The target was SprT, a protein from Vibrio atlanticus. The site lay mainly along a strand near its C-terminus, together with the adjoining loops and a nearby helix, and the binder was a nanobody. Every structure and outcome described here was computed by a predictive model, and no binding was measured.

Target sequence: MSYTPQQHRVNKKLGECLAIANQHFSREFPCPTVTYKLRGKAAGKAYLQLNEIKLNQVLFSENEDAFINEVVPHELAHLITHQVFGRVRPHGNEWKYVMEKVFNVPARTTHSLEITSVQGKTFEYRCDCTTYPLSIRRHNKVIRNQSTYRCQQCQQTLAFTGLQLS

Starting nanobody: EVQLVESGGGLVQPGGSLRLSCAASGFTIFGYPMSWVRQAPGKGLEWIGRIEIGPMTEYNPSLESLVTISRDNSKNTLYLQMNSLRAEDTATYYCARRSLRGIGSSGTDGLDVWGQGTTVTVSS

Predicted structure:
Amino acid sequence: MSYTPQQHRVNKKLGECLAIANQHFSREFPCPTVTYKLRGKAAGKAYLQLNEIKLNQVLFSENEDAFINEVVPHELAHLITHQVFGRVRPHGNEWKYVMEKVFNVPARTTHSLEITSVQGKTFEYRCDCTTYPLSIRRHNKVIRNQSTYRCQQCQQTLAFTGLQLS
Amino acid sequence: EVQLVESGGGLVQPGGSLRLSCAASGFTIFGYPMSWVRQAPGKGLEWIGRIEIGPMTEYNPSLESLVTISRDNSKNTLYLQMNSLRAEDTATYYCARRSLRGIGSSGTDGLDVWGQGTTVTVSS
């Protein structure tokens, strides 16, 4: 399966955090499955029994930096905490230890993320090198002539293809 | 201490080009969306654009053809390349960091760290 550029960033951050955890705990943690089908107001959710992280694609599209820097390590920390400490409080001292002392990330809950998306609709945009899903919020900014988006790789302005993807 | 310092401003003739730099200290620009904003004398703030750590850069449509935002993560520095400058581009130019908890839709919303600015004058 091909990954979007944003999904590659998630995979890279997970790999970095896993390498740190492996070194810290002197063991090899399994790489989690990541999916992007979480809906509602939550940014991410860790499924401890499945070693899976579900991310909210709409919130990810709107808050990409926060997802990479906060949400990904937050959810991975739940998986690591479970595998090291067993059944503990989800945001207790064990999880905080992993966040702060292992990942060196402030231990904040997902409730700190702002949710601005209305319905999770996405719209296909393209440049010369690839396509991007834009949230309804970004799409509306383009339609209302409030913003344009340019691909960082090829520097072409993204153009709406006419397709609603969700 | 978190700090942003702009440089590269000065006098330039109409039609000229200029590259502004914004050096960050106390944090890694790779981890934050970074913005350029300008203020012409006697005018309000005008957002220029924002570079994400993802694959896209967002621009004010009225300025898109004149500017390119880039960064060099190894130097922890943000850049604004400006071309075909006009007298109305005379302004103080600021770089700013967008908070990871940024909320609003305006290009100037959620900017929590600002530099002191660098002045660009476009004049014959």

Residues were numbered sequentially along each chain, not by an antibody scheme. Each mutant was made from, and compared with, the best design so far, called the template.

Consider T57L/R101K. Relative to the template, predicted affinity was greatly lowered. Binder Thr57 had paired its backbone with target Arg150, and binder Arg101 had lain against the like-charged target Arg108. The mutant could not be placed reliably, so neither mutation could be singled out.

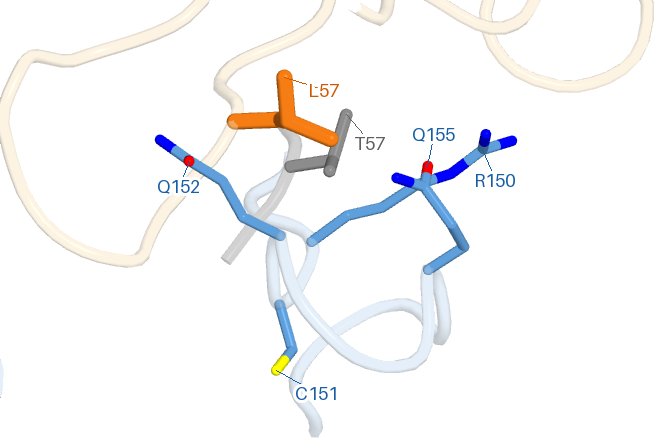
T57L beside target Arg150, Cys151, Gln152 and Gln155, with the old side chain gray, the new one orange and target residues blue. Dashes in these pictures mark polar contacts in a single prediction; the discussion ignores those that don't recur across predictions.

The likely effect of T57I/R101A was that binding became neither stronger nor weaker. Ile57 kept the backbone bond and rested against target Gln152, while Ala101 removed the charge near target Arg108. Binder Tyr59 lost its hydrogen bond to target Arg150, so gains and losses may have cancelled.

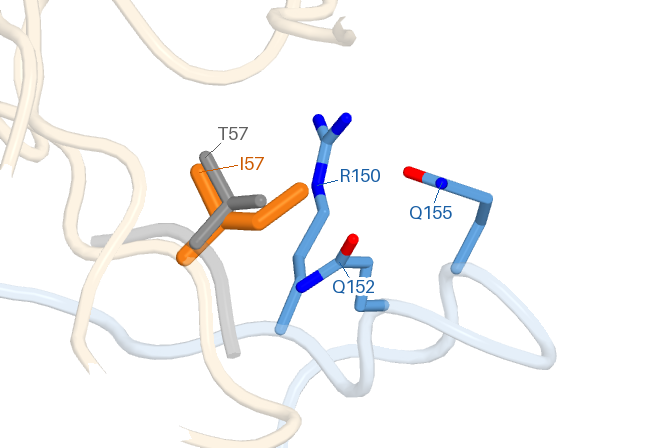
T57I beside target Arg150, Gln152 and Gln155.

The binder was changed by P55E/T57Q, and severe impairment of binding was predicted. Binder Pro55 had leaned on target Tyr132 and paired its backbone with Gln152. No dependable complex emerged; losing the rigid proline may have loosened this CDR2 turn, although Gln57 could also have contributed.

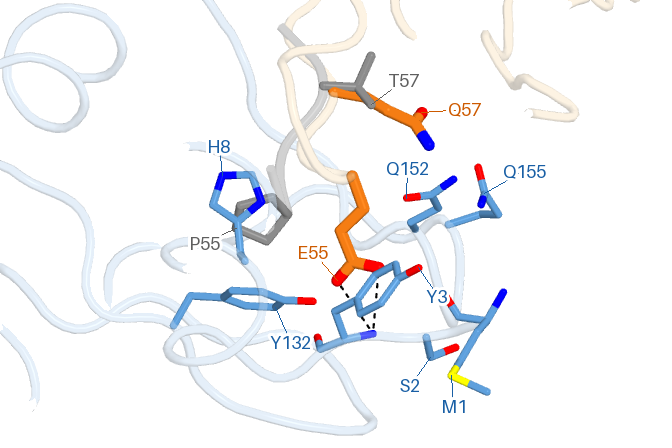
P55E/T57Q with target residues including His8, Tyr132 and Gln152, the old binder overlaid on the new pose.

For E52K/E58F, the computed verdict was much worse. Binder Glu52 had sat near the like-charged target Asp65, whereas Glu58 had made a salt bridge to target Lys141 and a hydrogen bond to Ser147. Phenylalanine's side chain can make neither, a possible cause, but the mutant's position was too uncertain to tell.

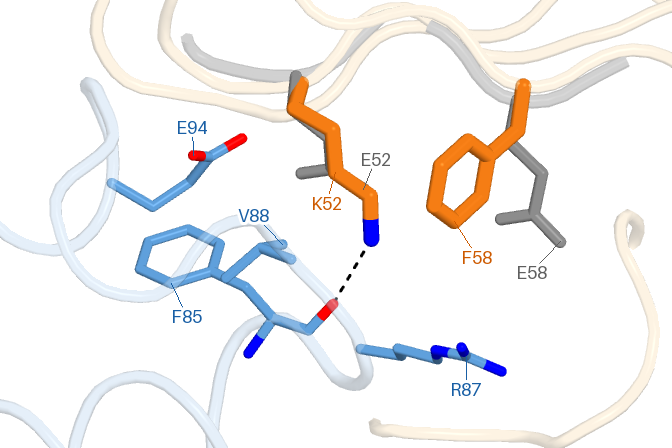
E52K/E58F in overlay, with target Phe85, Arg87, Val88 and Glu94.

Where S106N was made, predicted affinity slipped. Binder Ser106, in CDR3, had made no consistent contact, and the mutant had no reliable placement. The contacts did not explain the loss.

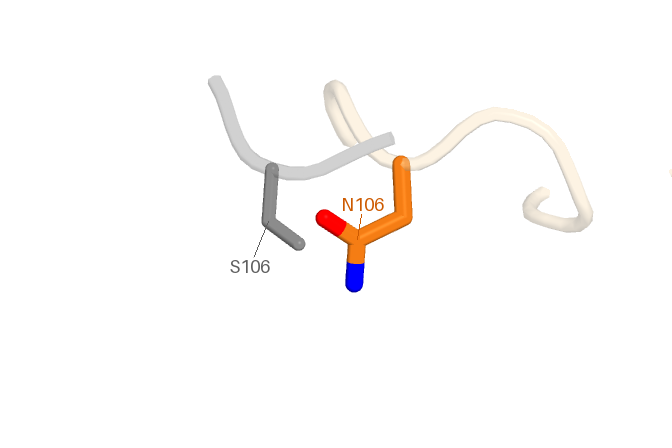
S106N, with no target residue near enough to draw.

Consider P33N/I51L. Modelled affinity was neither raised nor lowered, and the starting design remained the template. Asn33 gave up the proline's contact with target Asp65, which therefore seemed dispensable, while Leu51 met target Gln152 as isoleucine had.

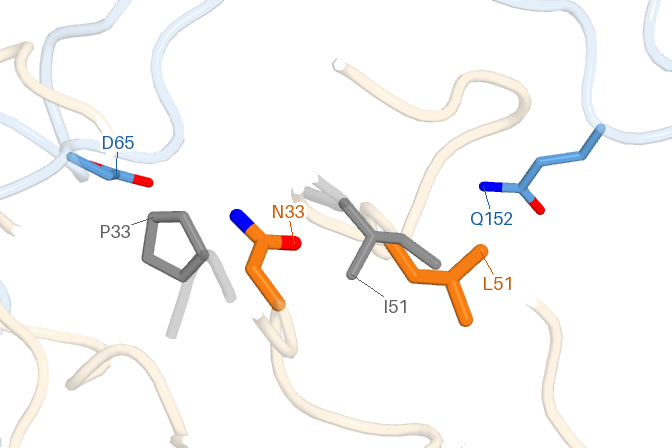
P33N/I51L beside target Asp65 and Gln152.

The predicted effect of M56Y was stronger binding, and this mutant became the template. Binder Met56 had nestled against target Leu134, Tyr149 and Leu158. Tyrosine kept those contacts, reached target Tyr132 and Arg138, and hydrogen-bonded to the arginine. Its ring plausibly covered this largely hydrophobic patch better than flexible methionine did.

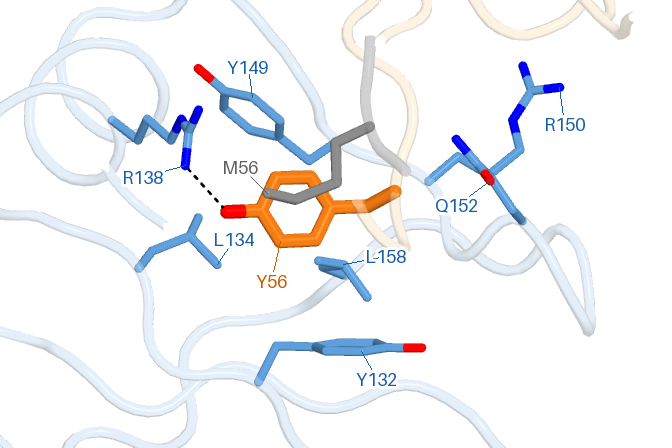
M56Y among target residues including Tyr132, Leu134, Arg138, Tyr149 and Leu158.

The binder was changed by Y56L, with no net effect expected on binding, so Tyr56 stayed. Leucine lost target Leu134 and Arg138 but retained Tyr132, Tyr149 and Leu158. This suggested that hydrophobic coverage mattered more than the tyrosine's hydrogen bond.

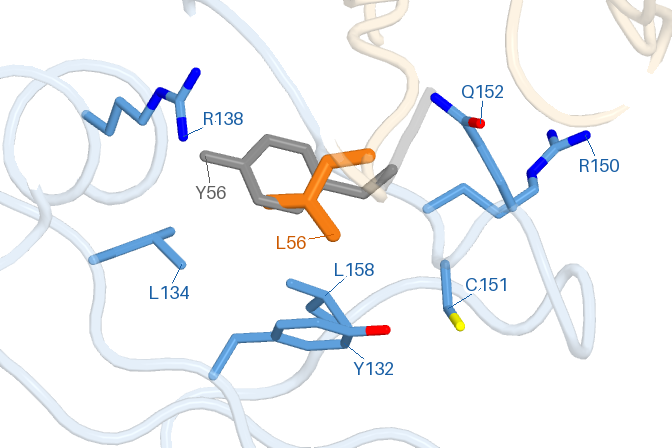
Y56L among target residues including Tyr132, Leu134, Arg138 and Leu158.

For G31Y/I51H, the prediction was weaker binding. Binder Gly31 had only grazed target Asp65, whereas Tyr31 lay against target Lys12, Lys13 and Glu16 and bonded to the Lys12 backbone. His51, like the isoleucine in this template, merely brushed target Gln152. These contacts offered no clear reason for the decline.

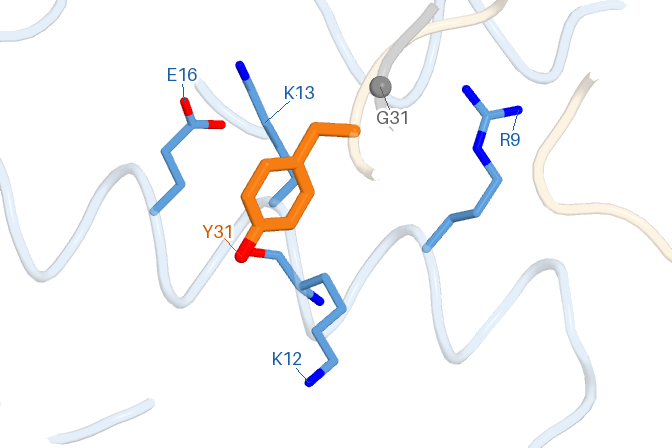
G31Y beside target Arg9, Lys12, Lys13 and Glu16.

Where F30S was made, computed affinity was preserved, and the template stood. Binder Phe30 had rested on target Arg9; in a shifted pose, serine hydrogen-bonded to target Glu28 instead. That may have offset the loss of hydrogen bonds from binder Thr57 and Tyr59.

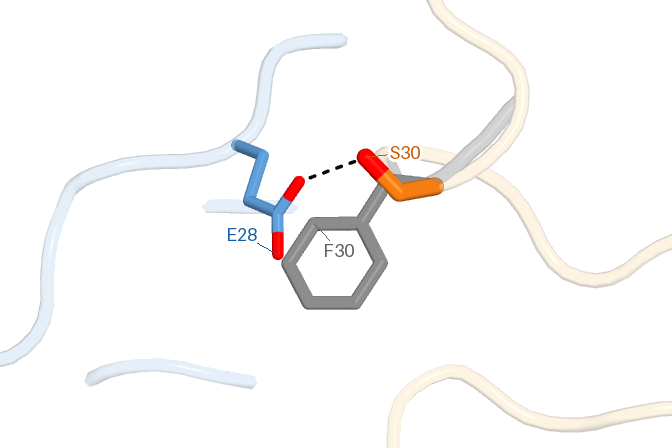
F30S in overlay, with target Glu28.

Consider F30S/Y56I. Predicted affinity was probably lowered. Ser30 now found no lasting partner, and Ile56 touched target Arg150 and Leu158 but lost Tyr132, Leu134, Arg138 and Tyr149. Since F30S alone had been neutral, suspicion fell on isoleucine, whose branch next to the backbone may fit this patch less well than leucine's more distant one.

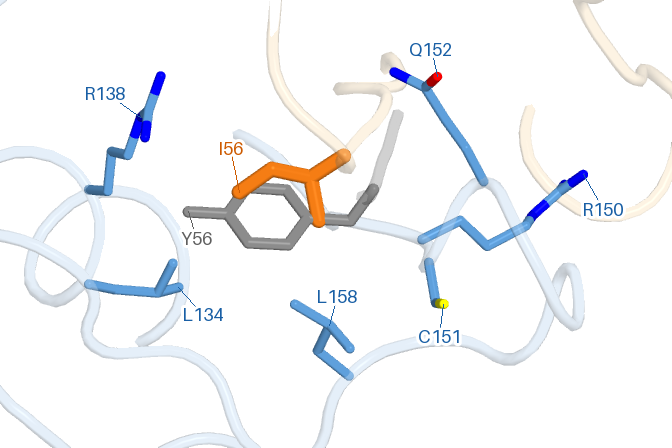
Y56I in overlay, with target residues including Leu134, Arg138, Arg150 and Leu158.

The expected effect of I53A/L100N was stronger binding, and both mutations entered the template. Binder Ile53 had touched target Arg9 and Glu64, and binder Leu100 had touched target Asp65. Neither replacement held a steady contact, and the pose shifted. Withdrawing a hydrophobic group from charged surroundings may have helped, although no new contact accounted for the gain.

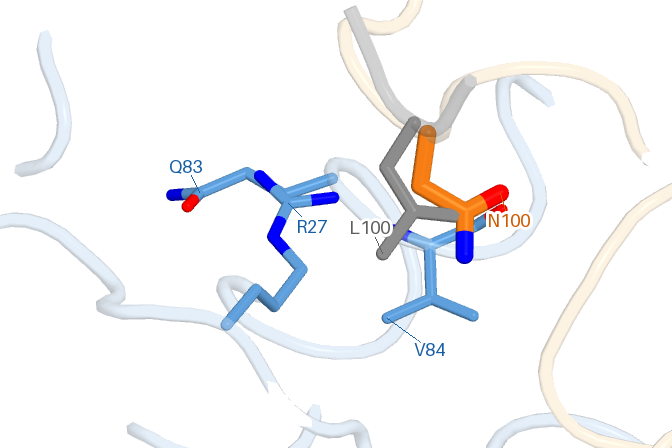
L100N in overlay, with target Arg27, Gln83 and Val84.

The binder was changed by T28N/Y59N, and what followed in the model was severe impairment. Binder Thr28 had had no regular partner, but Tyr59 had paired its backbone with target Thr148 while lying against and hydrogen-bonding to target Arg150. No trustworthy complex was obtained. Loss of the tyrosine was the likelier cause, though it was not tested alone.

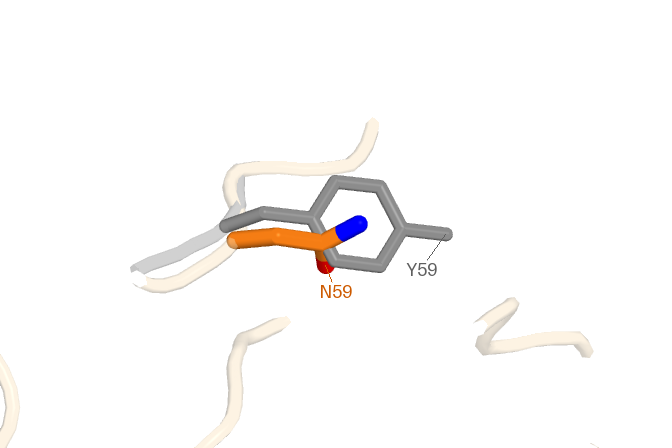
Y59N in overlay, with no target residue near enough to draw.

For T57I/I103L, the computed verdict was worse. Ile57 kept the backbone pairing with target Arg150 but, lacking a hydroxyl, replaced threonine's hydrogen bond to target Gln152 with simple packing. Leu103 reached target Ser112, Leu113 and Glu114, where isoleucine had made no stable contact. Meanwhile binder Glu52 lost the salt bridge it made to target Arg138 in this template, and binder Tyr59 lost its hydrogen bond to Arg150. These polar losses may have outweighed the added packing.

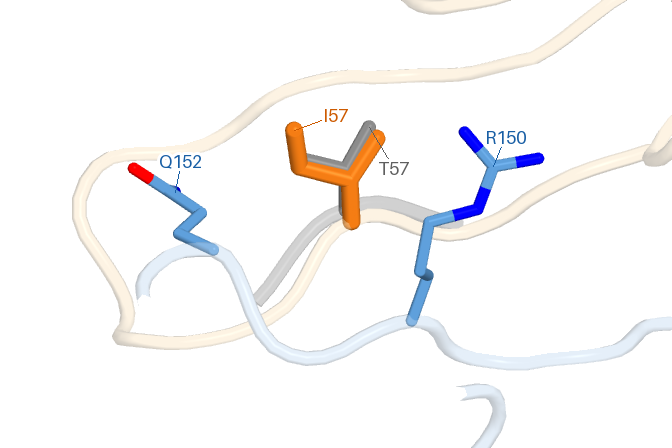
T57I in overlay, with target Arg150 and Gln152.

Where the reversion N100L was made, predicted affinity held steady, so Asn100 stayed. Unlike asparagine, leucine engaged target Ala66 and Glu70 and bonded through its backbone to Ser112, but the salt bridge to target Arg138 disappeared. Because either residue served at binder position 100, the earlier gain probably owed more to I53A.

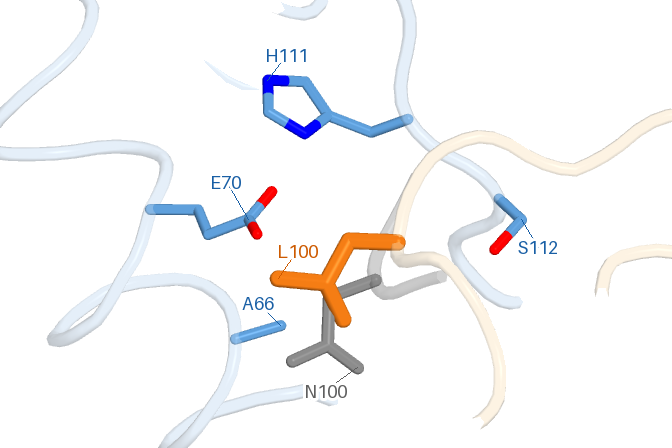
N100L in overlay, with target Ala66, Glu70, His111 and Ser112.

Consider E52D/Y56L. Modelled affinity was slightly raised, and the pair was carried forward. The shorter Asp52 preserved the salt bridge to target Arg138. Leu56 gave up target Leu134 and Arg138, kept Tyr132, Tyr149 and Leu158, and gained a backbone hydrogen bond to Gln152. Y56L had been neutral in an earlier template, which hinted at a role for aspartate without establishing one.

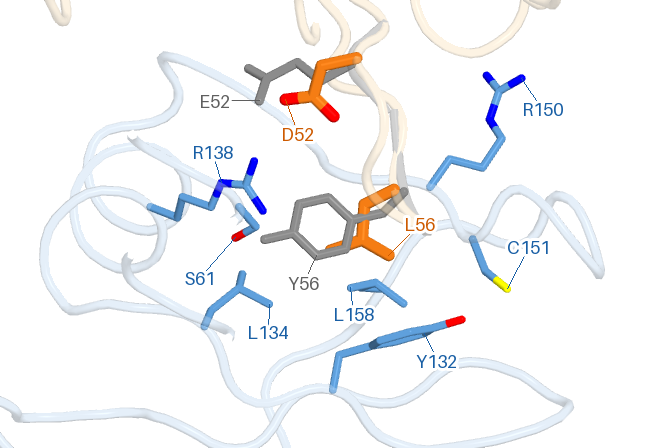
E52D/Y56L in overlay, with target residues including Tyr132, Leu134, Arg138 and Leu158.

The predicted effect of P55Y was much weaker binding. Tyrosine retained the proline's contacts with target Tyr132 and Gln152 and added Cys17, Ile20, Phe103 and Asn104. However, the binder shifted: its Thr57 lost the hydrogen bond to target Gln152, and its Glu64 no longer pressed against target Thr157. As with P55E/T57Q, the turn may have needed proline's constraint.

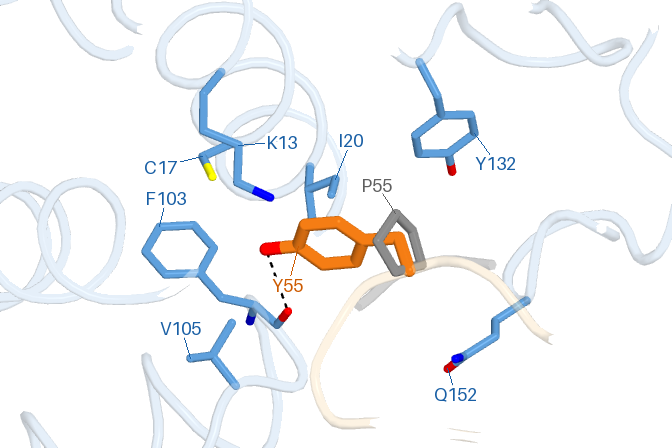
P55Y in overlay, with target residues including Cys17, Ile20, Phe103, Tyr132 and Gln152.

The best design overall was therefore E52D/I53A/M56L/L100N. It was predicted to bind far better than the starting nanobody, with moderate confidence in the modelled interface.

Final nanobody: EVQLVESGGGLVQPGGSLRLSCAASGFTIFGYPMSWVRQAPGKGLEWIGRIDAGPLTEYNPSLESLVTISRDNSKNTLYLQMNSLRAEDTATYYCARRSNRGIGSSGTDGLDVWGQGTTVTVSS

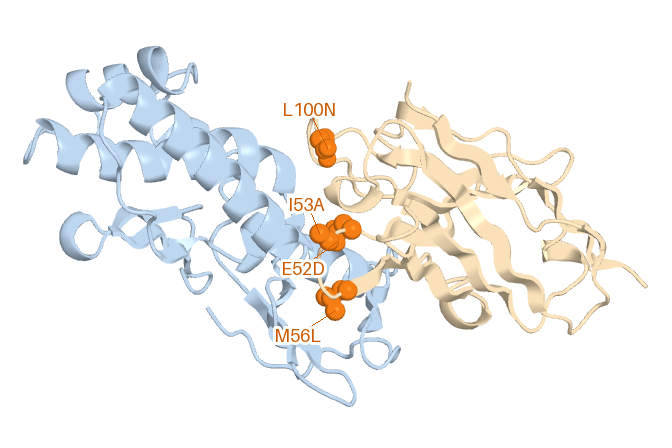
The final complex, with the target pale blue, the binder pale orange and side chains that differ from the start shown as orange spheres.

The predictions favored a binder that laid CDR2 along the target strand, pairing the backbones of binder Pro55, Thr57 and Tyr59 with target Gln152, Arg150 and Thr148, respectively. Binder framework residues Pro61, Glu64, Val67 and Thr68 extended this surface but were never varied. At binder position 56, leucine or tyrosine best suited the patch around target Tyr132, Tyr149 and Leu158. Acidic side chains at binder positions 52 and 58 complemented target Arg138 and Lys141, and a small residue appeared preferable at binder position 53.

The predictions also favored keeping the binder's rigid proline at 55, hydroxyl-bearing threonine at 57 and tyrosine at 59, although much of that evidence came from double mutants. They argued against asparagine at 106 and probably isoleucine at 56, and they gave no reward for extra CDR1 or CDR3 contacts that came at the expense of the polar bonds made by CDR2.